Interviewer: A methionine with a second methionine right beside it marks the site on our target, the sterol-binding-like protein from Conidiobolus coronatus.

The target sequence is MTKSAQVFKQIDAAFKSFDAKEAEKLAKQAKAVFLFEIKDGSNVQHFTVDLKSGSPQVKEGKPAKADVTITTDDALFVQLFEGKANAQKAFMQGKIKVKGQMMLATKLDNLFKGVRAKANL

The starting design, a 92-residue minibinder, is SEEIKERIIELGEELDGHLAELEDAVDELEEGDSDAIRRRIARAERAFNRTYREYVRAVRNNELERDDRARYTYLIRKFRERFEELLARARR

Here is the predicted structure of the unmutated complex.
């Protein structure tokens, strides 16, 4: 199990603790389905973060349709979520790959900050 | 200003939409050529070009905070790269 898988479990727990106002605020920022492709050596894990349909959700695996796909290695994803690395810089440096709606990638740092605040991270 | 940043974001979201429409049309062209699909591609191309010029002008001709300038300037290149990639597919 990757370190990112543990982080996605923490994100899911945070989502389940959101009230309706918090869920609406998060969805208003993005209203999108994110696919995260997490590289760990030669293996790739897939995690879906759905901020578009209903309450915010995290699921392991690929969605039927992603609005944006973010590809990064395991260690960098953890650093990005924890706020120890900047997603904007990582995107501009090619350390994360973005496919789909590129403007959604510009929202990652703020989205992670909002989820982190709820999770006390 | 905040007003300029909001405009740039709106233009960028429009560009994402035009690229998605162009990709859908190119995917259909690769499955079967028709005049209707070619007209759809041409419309998406024109819409992208018009919005792209507005995006570039907004980013380059206005004062932006340093991080915003870097972010939206970088996307000038990424939007154009994707657009050219889709057009290249359409020519095959």
């Amino acid at each position: 199990m990757t370190k990112s898988a543990q982080v996605f479990k923490q994100i899911d727990a945070a989502f389940k603790s959101f009230d309706a106002k918090e869920a609406e605020k998060l969805a208003k920022q993005a209203k999108a389905v994110f696919l995260f492709e997490i590289k760990d050596g030669s293996n790739v894990q897939h995690f879906t973060v759905d901020l578009k349909s209903g309450s915010p959700q995290v699921k392991e695996g690929k969605p039927a349709k992603a609005d944006v796909t973010i590809t990064t290695d395991d260690a960098l994803f953890v650093q990005l979520f924890e706020g120890k690395a900047n997603a904007q810089k990582a995107f501009m440096q090619g350390k994360i790959k973005v496919k789909g709606q590129m403007m959604l990638a510009t929202k990652l740092d703020n989205l992670f900050k909002g989820v982190r605040a709820k999770a006390n991270l | 200003s905040e007003e300029i940043k909001e405009r740039i974001i709106e233009l960028g979201e429009e560009l994402d939409g035009h690229l998605a429409e162009l990709e859908d049309a190119v995917d259909e062209l690769e499955e079967g050529d028709s005049d209707a699909i070619r007209r759809r591609i041409a419309r998406a191309e024109r819409a992208f070009n018009r919005t792209y010029r507005e995006y570039v002008r907004a980013v380059r001709n206005n004062e932006l905070e340093r991080d915003d300038r870097a972010r939206y300037t970088y996307l000038i290149r990424k939007f154009r790269e994707r657009f050219e990639e889709l057009l290249a597919r359409a020519r095959r």

How do they meet?

Designer: Every structure and outcome here is a computer prediction, unconfirmed by experiment. That methionine is target M103, touched by I9 and E13 of binder helix 1, while D16 hydrogen-bonds to the backbone of target M102 and M103. From binder helix 3, A70, R71, Y74, L75 and F79 cover target Q88, F91, M92, M102, M103 and T106.

Interviewer: What does R71K/F79M do in helix 3?

Designer: Predicted binding is essentially unchanged, so the start remains the current lead. The pose shifts, and K71 still touches target Q88 and T106 without arginine's hydrogen bond to Q88. M79, hydrophobic like phenylalanine, keeps contact with target M102 and M103.

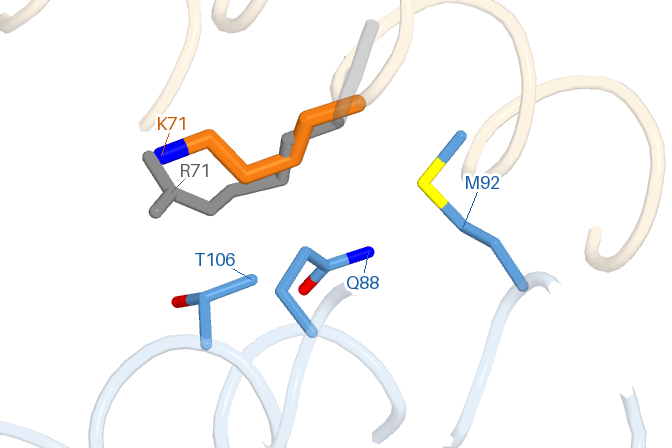
R71K near target Q88, M92 and T106, with the old side chain gray, the new one orange and target residues blue. These views use one predicted model apiece and draw its polar contacts as dashes; some don't hold up in repeat predictions, and the text doesn't count them.

Interviewer: And G12A/K78M, in helices 1 and 3?

Designer: That mutant is inferior by the score. Binder positions 12 and 78 had only grazed target M103 and M102; in a shifted pose, A12 meets M92 and M78 meets M103. Binder Y74, L75 and F79 each lose hydrophobic contact, which may outweigh the gains.

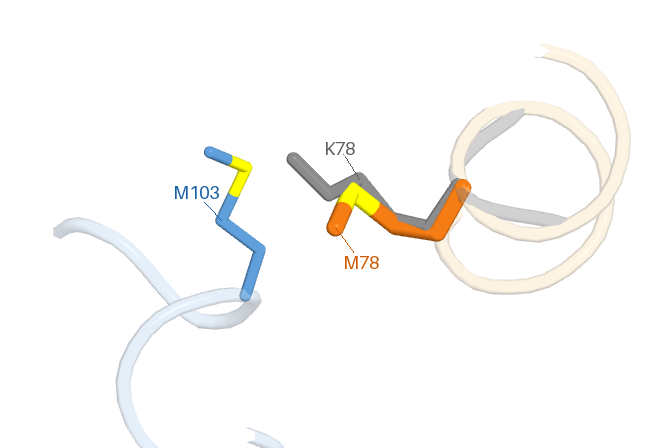
K78M beside target M103.

Interviewer: What about R82Y, further along helix 3?

Designer: Predicted binding stays about level, and the mutation is not kept. Arginine skimmed target M102, whereas tyrosine rests on M103, to no evident advantage.

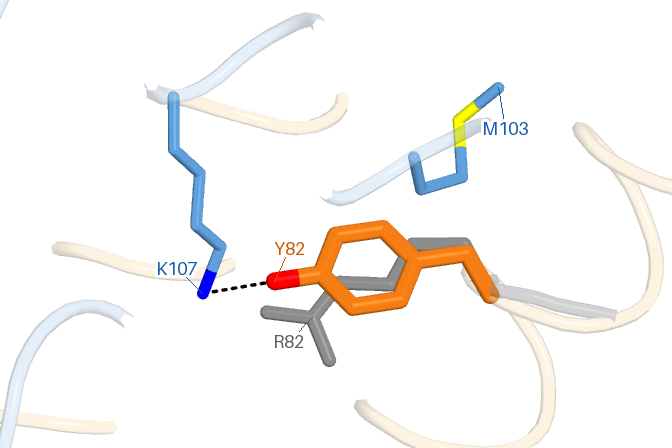
R82Y with target M103 and K107.

Interviewer: How does Y74F fare?

Designer: It is far inferior by the score. Binder Y74 lay against target F91 and M92 and hydrogen-bonded to the F91 backbone. Without the hydroxyl, the ring ends up on M102 instead, so that bond may help position it in this design.

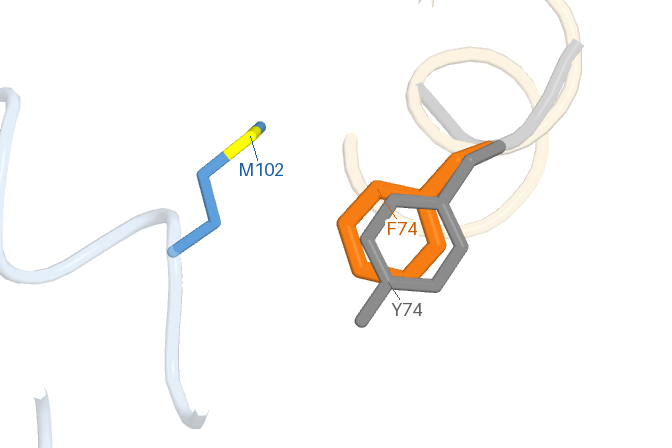
Y74F beside target M102.

Interviewer: What happens with G12A/D16E, both in helix 1?

Designer: Predicted binding is reduced. A12 again meets target M92, and E16 bonds to Q88, abandoning Q101 and the backbone of M102 and M103. Losing that anchor could be costly, though either mutation might be responsible.

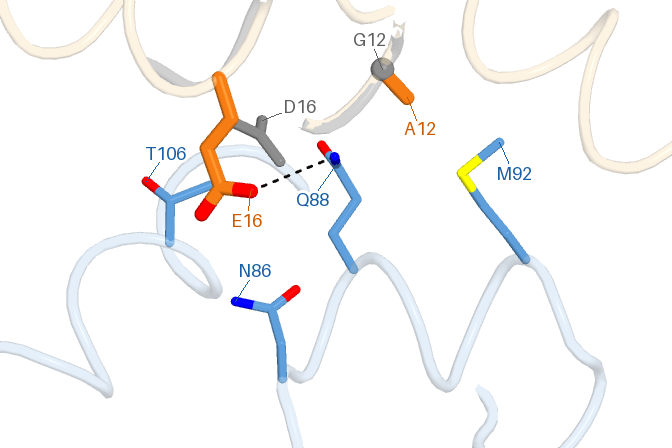
G12A/D16E with target N86, Q88, M92 and T106.

Interviewer: And F79S?

Designer: Predicted binding is sharply reduced. Phenylalanine covered target M102 and M103, while small, polar serine makes no lasting contact. Those methionines probably need a sizeable hydrophobic partner.

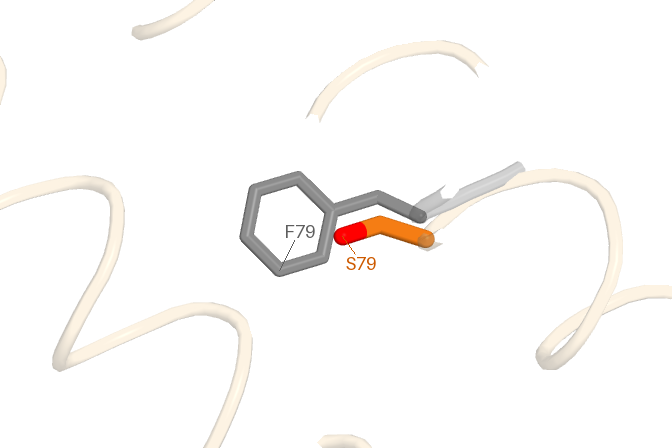
F79S, with no target residue near enough to draw.

Interviewer: What does A70I do in helix 3?

Designer: It is inferior by the score. Alanine sat against target M92, but the larger, branched isoleucine has no stable contact with the target.

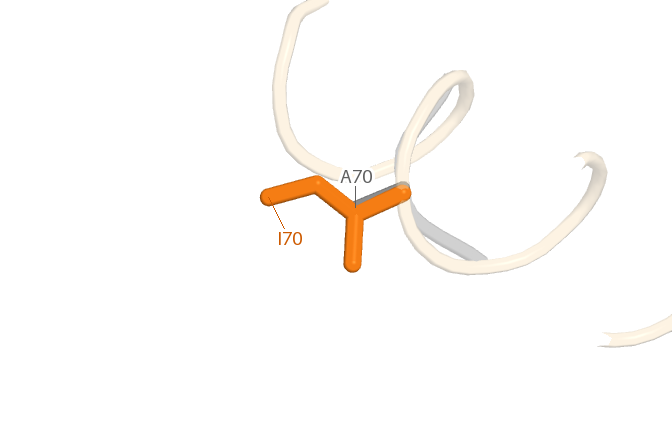
A70I, with no target residue within drawing range.

Interviewer: And A70M?

Designer: Predicted binding is reduced here too. The flexible methionine also loses target M92, although binder Y55 picks it up. Added hydrophobic bulk here seems not to reach the target in this design.

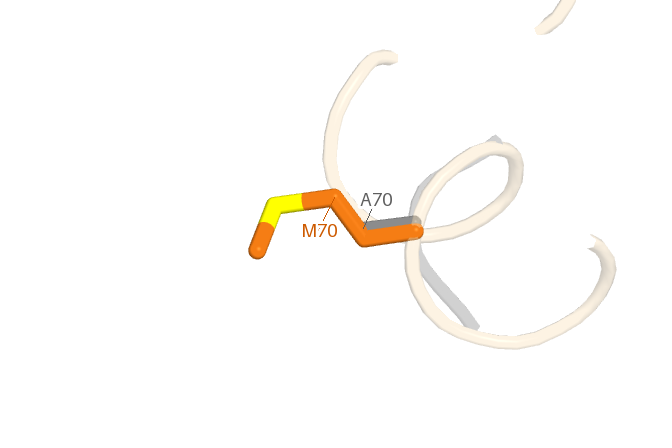
A70M, with no target residue close enough to show.

Interviewer: What about Y72F, also in helix 3?

Designer: The mutant is far inferior by the score. Either ring only brushes target M103, so the contacts don't explain the cost of removing the hydroxyl.

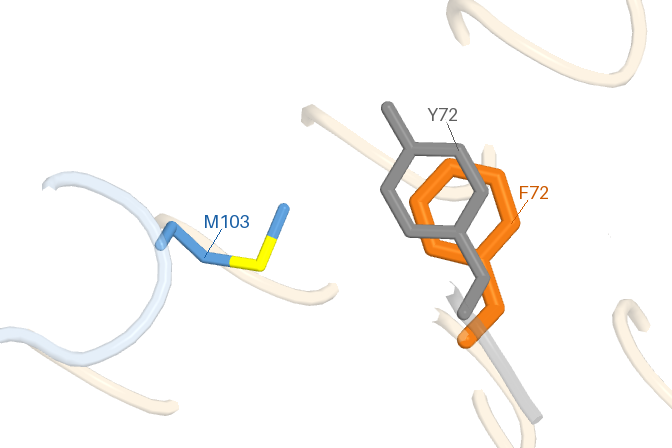
Y72F beside target M103.

Interviewer: How does R71L fare?

Designer: Predicted binding is improved, and this becomes the current lead. The pose shifts, and leucine gives up the hydrogen bond to target Q88, still touches Q88 and T106, and adds M92. A compact hydrophobic side chain seems to suit this partly nonpolar patch better than arginine does.

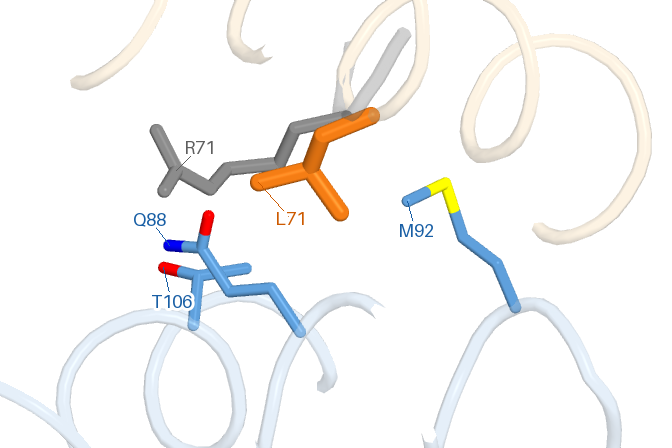
R71L with target Q88, M92 and T106.

Interviewer: What does L75Y do on that background?

Designer: It is inferior by the score. Tyrosine keeps leucine's contacts with target F91 and M102, adds M103 and T106, and hydrogen-bonds to the M102 backbone. However, binder E13 loses M103 and L71 loses T106, suggesting that the ring displaces its neighbours.

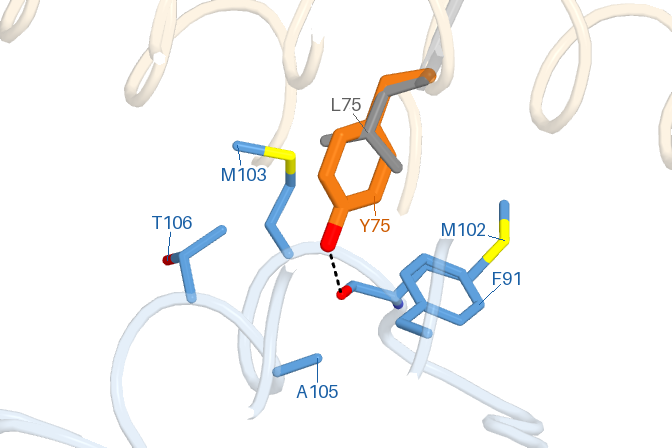
L75Y among target F91, M102, M103, A105 and T106.

Interviewer: And A36R/Y74F, in helices 2 and 3?

Designer: This mutant is superior by the score and takes over as the current lead. Binder position 36 has no lasting target contact before or after. F74 loses the backbone hydrogen bond but now stays on target F91 and M92, and binder R82 settles on M102. Since Y74F alone hurt the starting design, its effect appears to depend on context, perhaps L71 or R36. Neither new mutation can be credited alone.

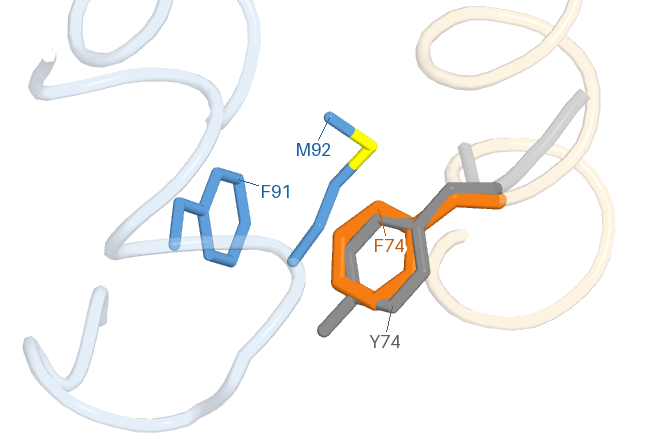
Y74F with target F91 and M92.

Interviewer: What happens with D16E/L75F?

Designer: Predicted binding is greatly reduced. E16 retains aspartate's contacts, backbone bonds included. F75 spreads onto target M103 and T106, while binder E13 loses M103 and R82 loses M102. That resembles L75Y and may reflect crowding, but the longer acid could contribute too.

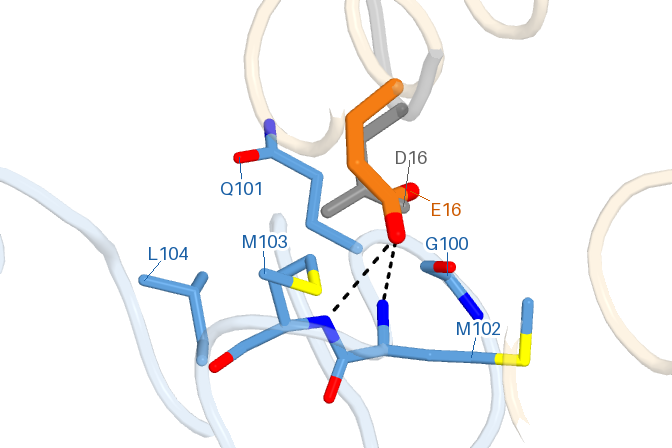
D16E with target G100, Q101, M102, M103 and L104.

Interviewer: What about D24E/K78R, in helices 1 and 3?

Designer: The score is about the same, so the current lead stands. The longer E24 turns a glancing contact with target K65 into a salt bridge, and R78 adds F91 to its contact with M102. Binder R82 loses M102, possibly offsetting those gains.

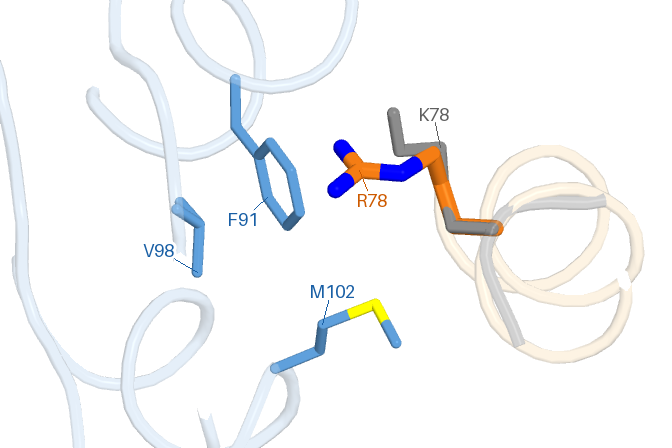
K78R with target F91, V98 and M102.

Interviewer: And D16S/F79V?

Designer: It is far inferior by the score. S16 keeps target Q101 but loses the backbone bonds, while V79 leaves M103 and hardly reaches M102. Both side chains are probably too short, though their effects can't be separated.

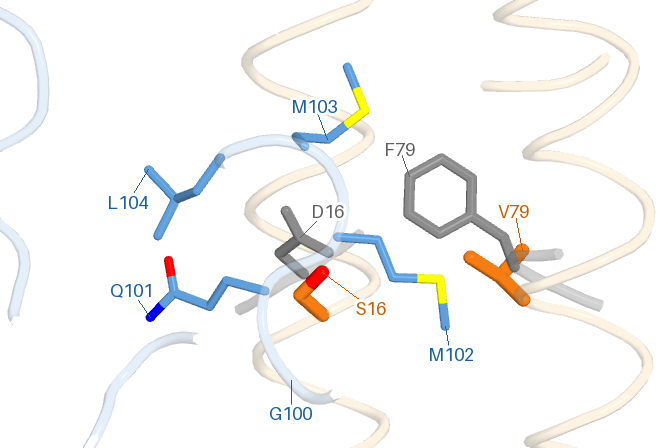
D16S/F79V with target G100, Q101, M102, M103 and L104.

Interviewer: How does A70L/L71I fare?

Designer: Predicted binding is effectively unchanged, and neither mutation is kept. L70 rests on target M92, which alanine only grazes in the current lead, while I71 keeps Q88 and M92 but loses T106. The changes may cancel.

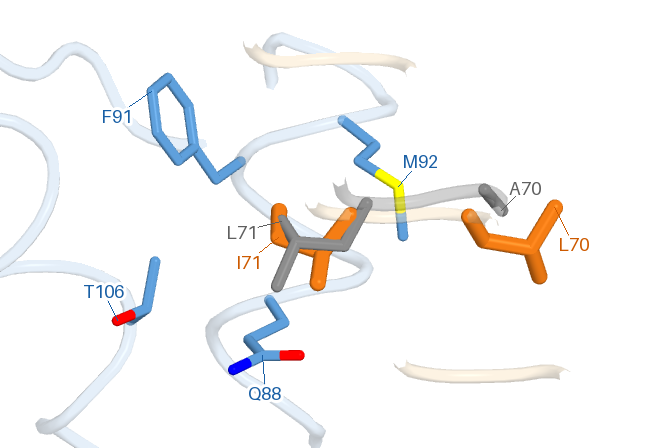
A70L/L71I with target Q88, F91, M92 and T106.

Interviewer: And A70E?

Designer: The score hardly moves, leaving the current lead in place. Glutamate, like alanine, only skims target M92, so this position now seems peripheral enough to tolerate a charge.

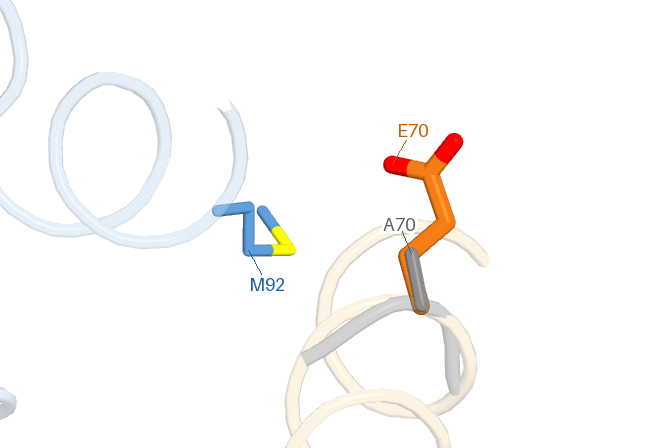
A70E beside target M92.

Interviewer: What does E13W/F74M do?

Designer: Predicted binding is strongly reduced. W13 touches target M103, L104 and K107 but cannot form glutamate's salt bridge with K107. M74 keeps F91 and M92 without an aromatic ring, while binder L71 loses T106 and R82 loses M102. The missing charge, the missing ring or both could be responsible.

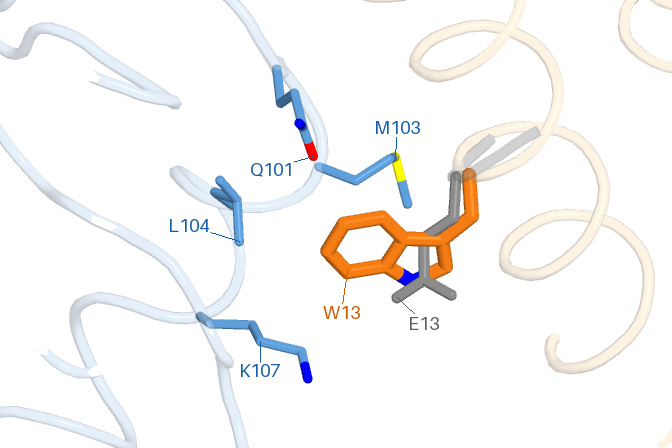
E13W with target Q101, M103, L104 and K107.

Interviewer: Which design comes out best overall?

Designer: The one carrying A36R/R71L/Y74F, which is far superior to the start by the score and has a confidently predicted interface.

Its sequence is SEEIKERIIELGEELDGHLAELEDAVDELEEGDSDRIRRRIARAERAFNRTYREYVRAVRNNELERDDRALYTFLIRKFRERFEELLARARR

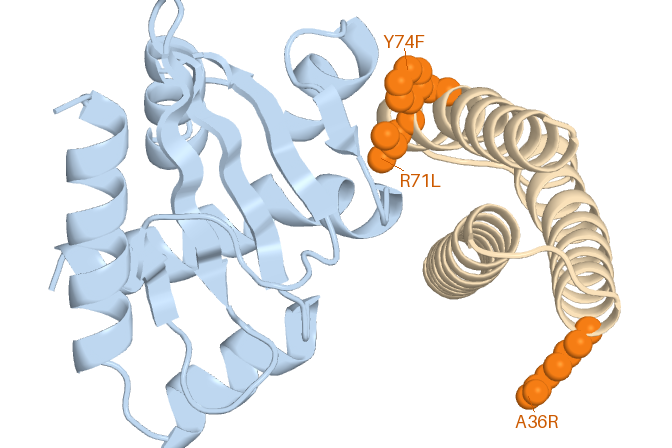
The final complex, with the target pale blue, the binder pale orange and side chains that differ from the start as orange spheres.

Interviewer: So what does this target want from a binder?

Designer: The predictions favor hydrophobic cover for target F91, M92, M102 and M103, supplied mainly by helix 3. That means leucine at binder position 71, an aromatic ring at 74, leucine at 75 and a sizeable hydrophobic residue at 79. Phenylalanine at 74 is favored only in the company of L71 and R36. Binder K78 and R82 add contact with M102 but tolerate some change.

On helix 1, the predictions favor keeping I9 against target M103, E13 paired with target K107, and D16 bonded to the backbone of M102 and M103, although none was varied alone. They argue against aromatic rings at binder position 75, small side chains at 79 and removing the Y72 hydroxyl. Extra bulk at 70 brings no predicted benefit, and added contacts tend not to pay when established ones are lost.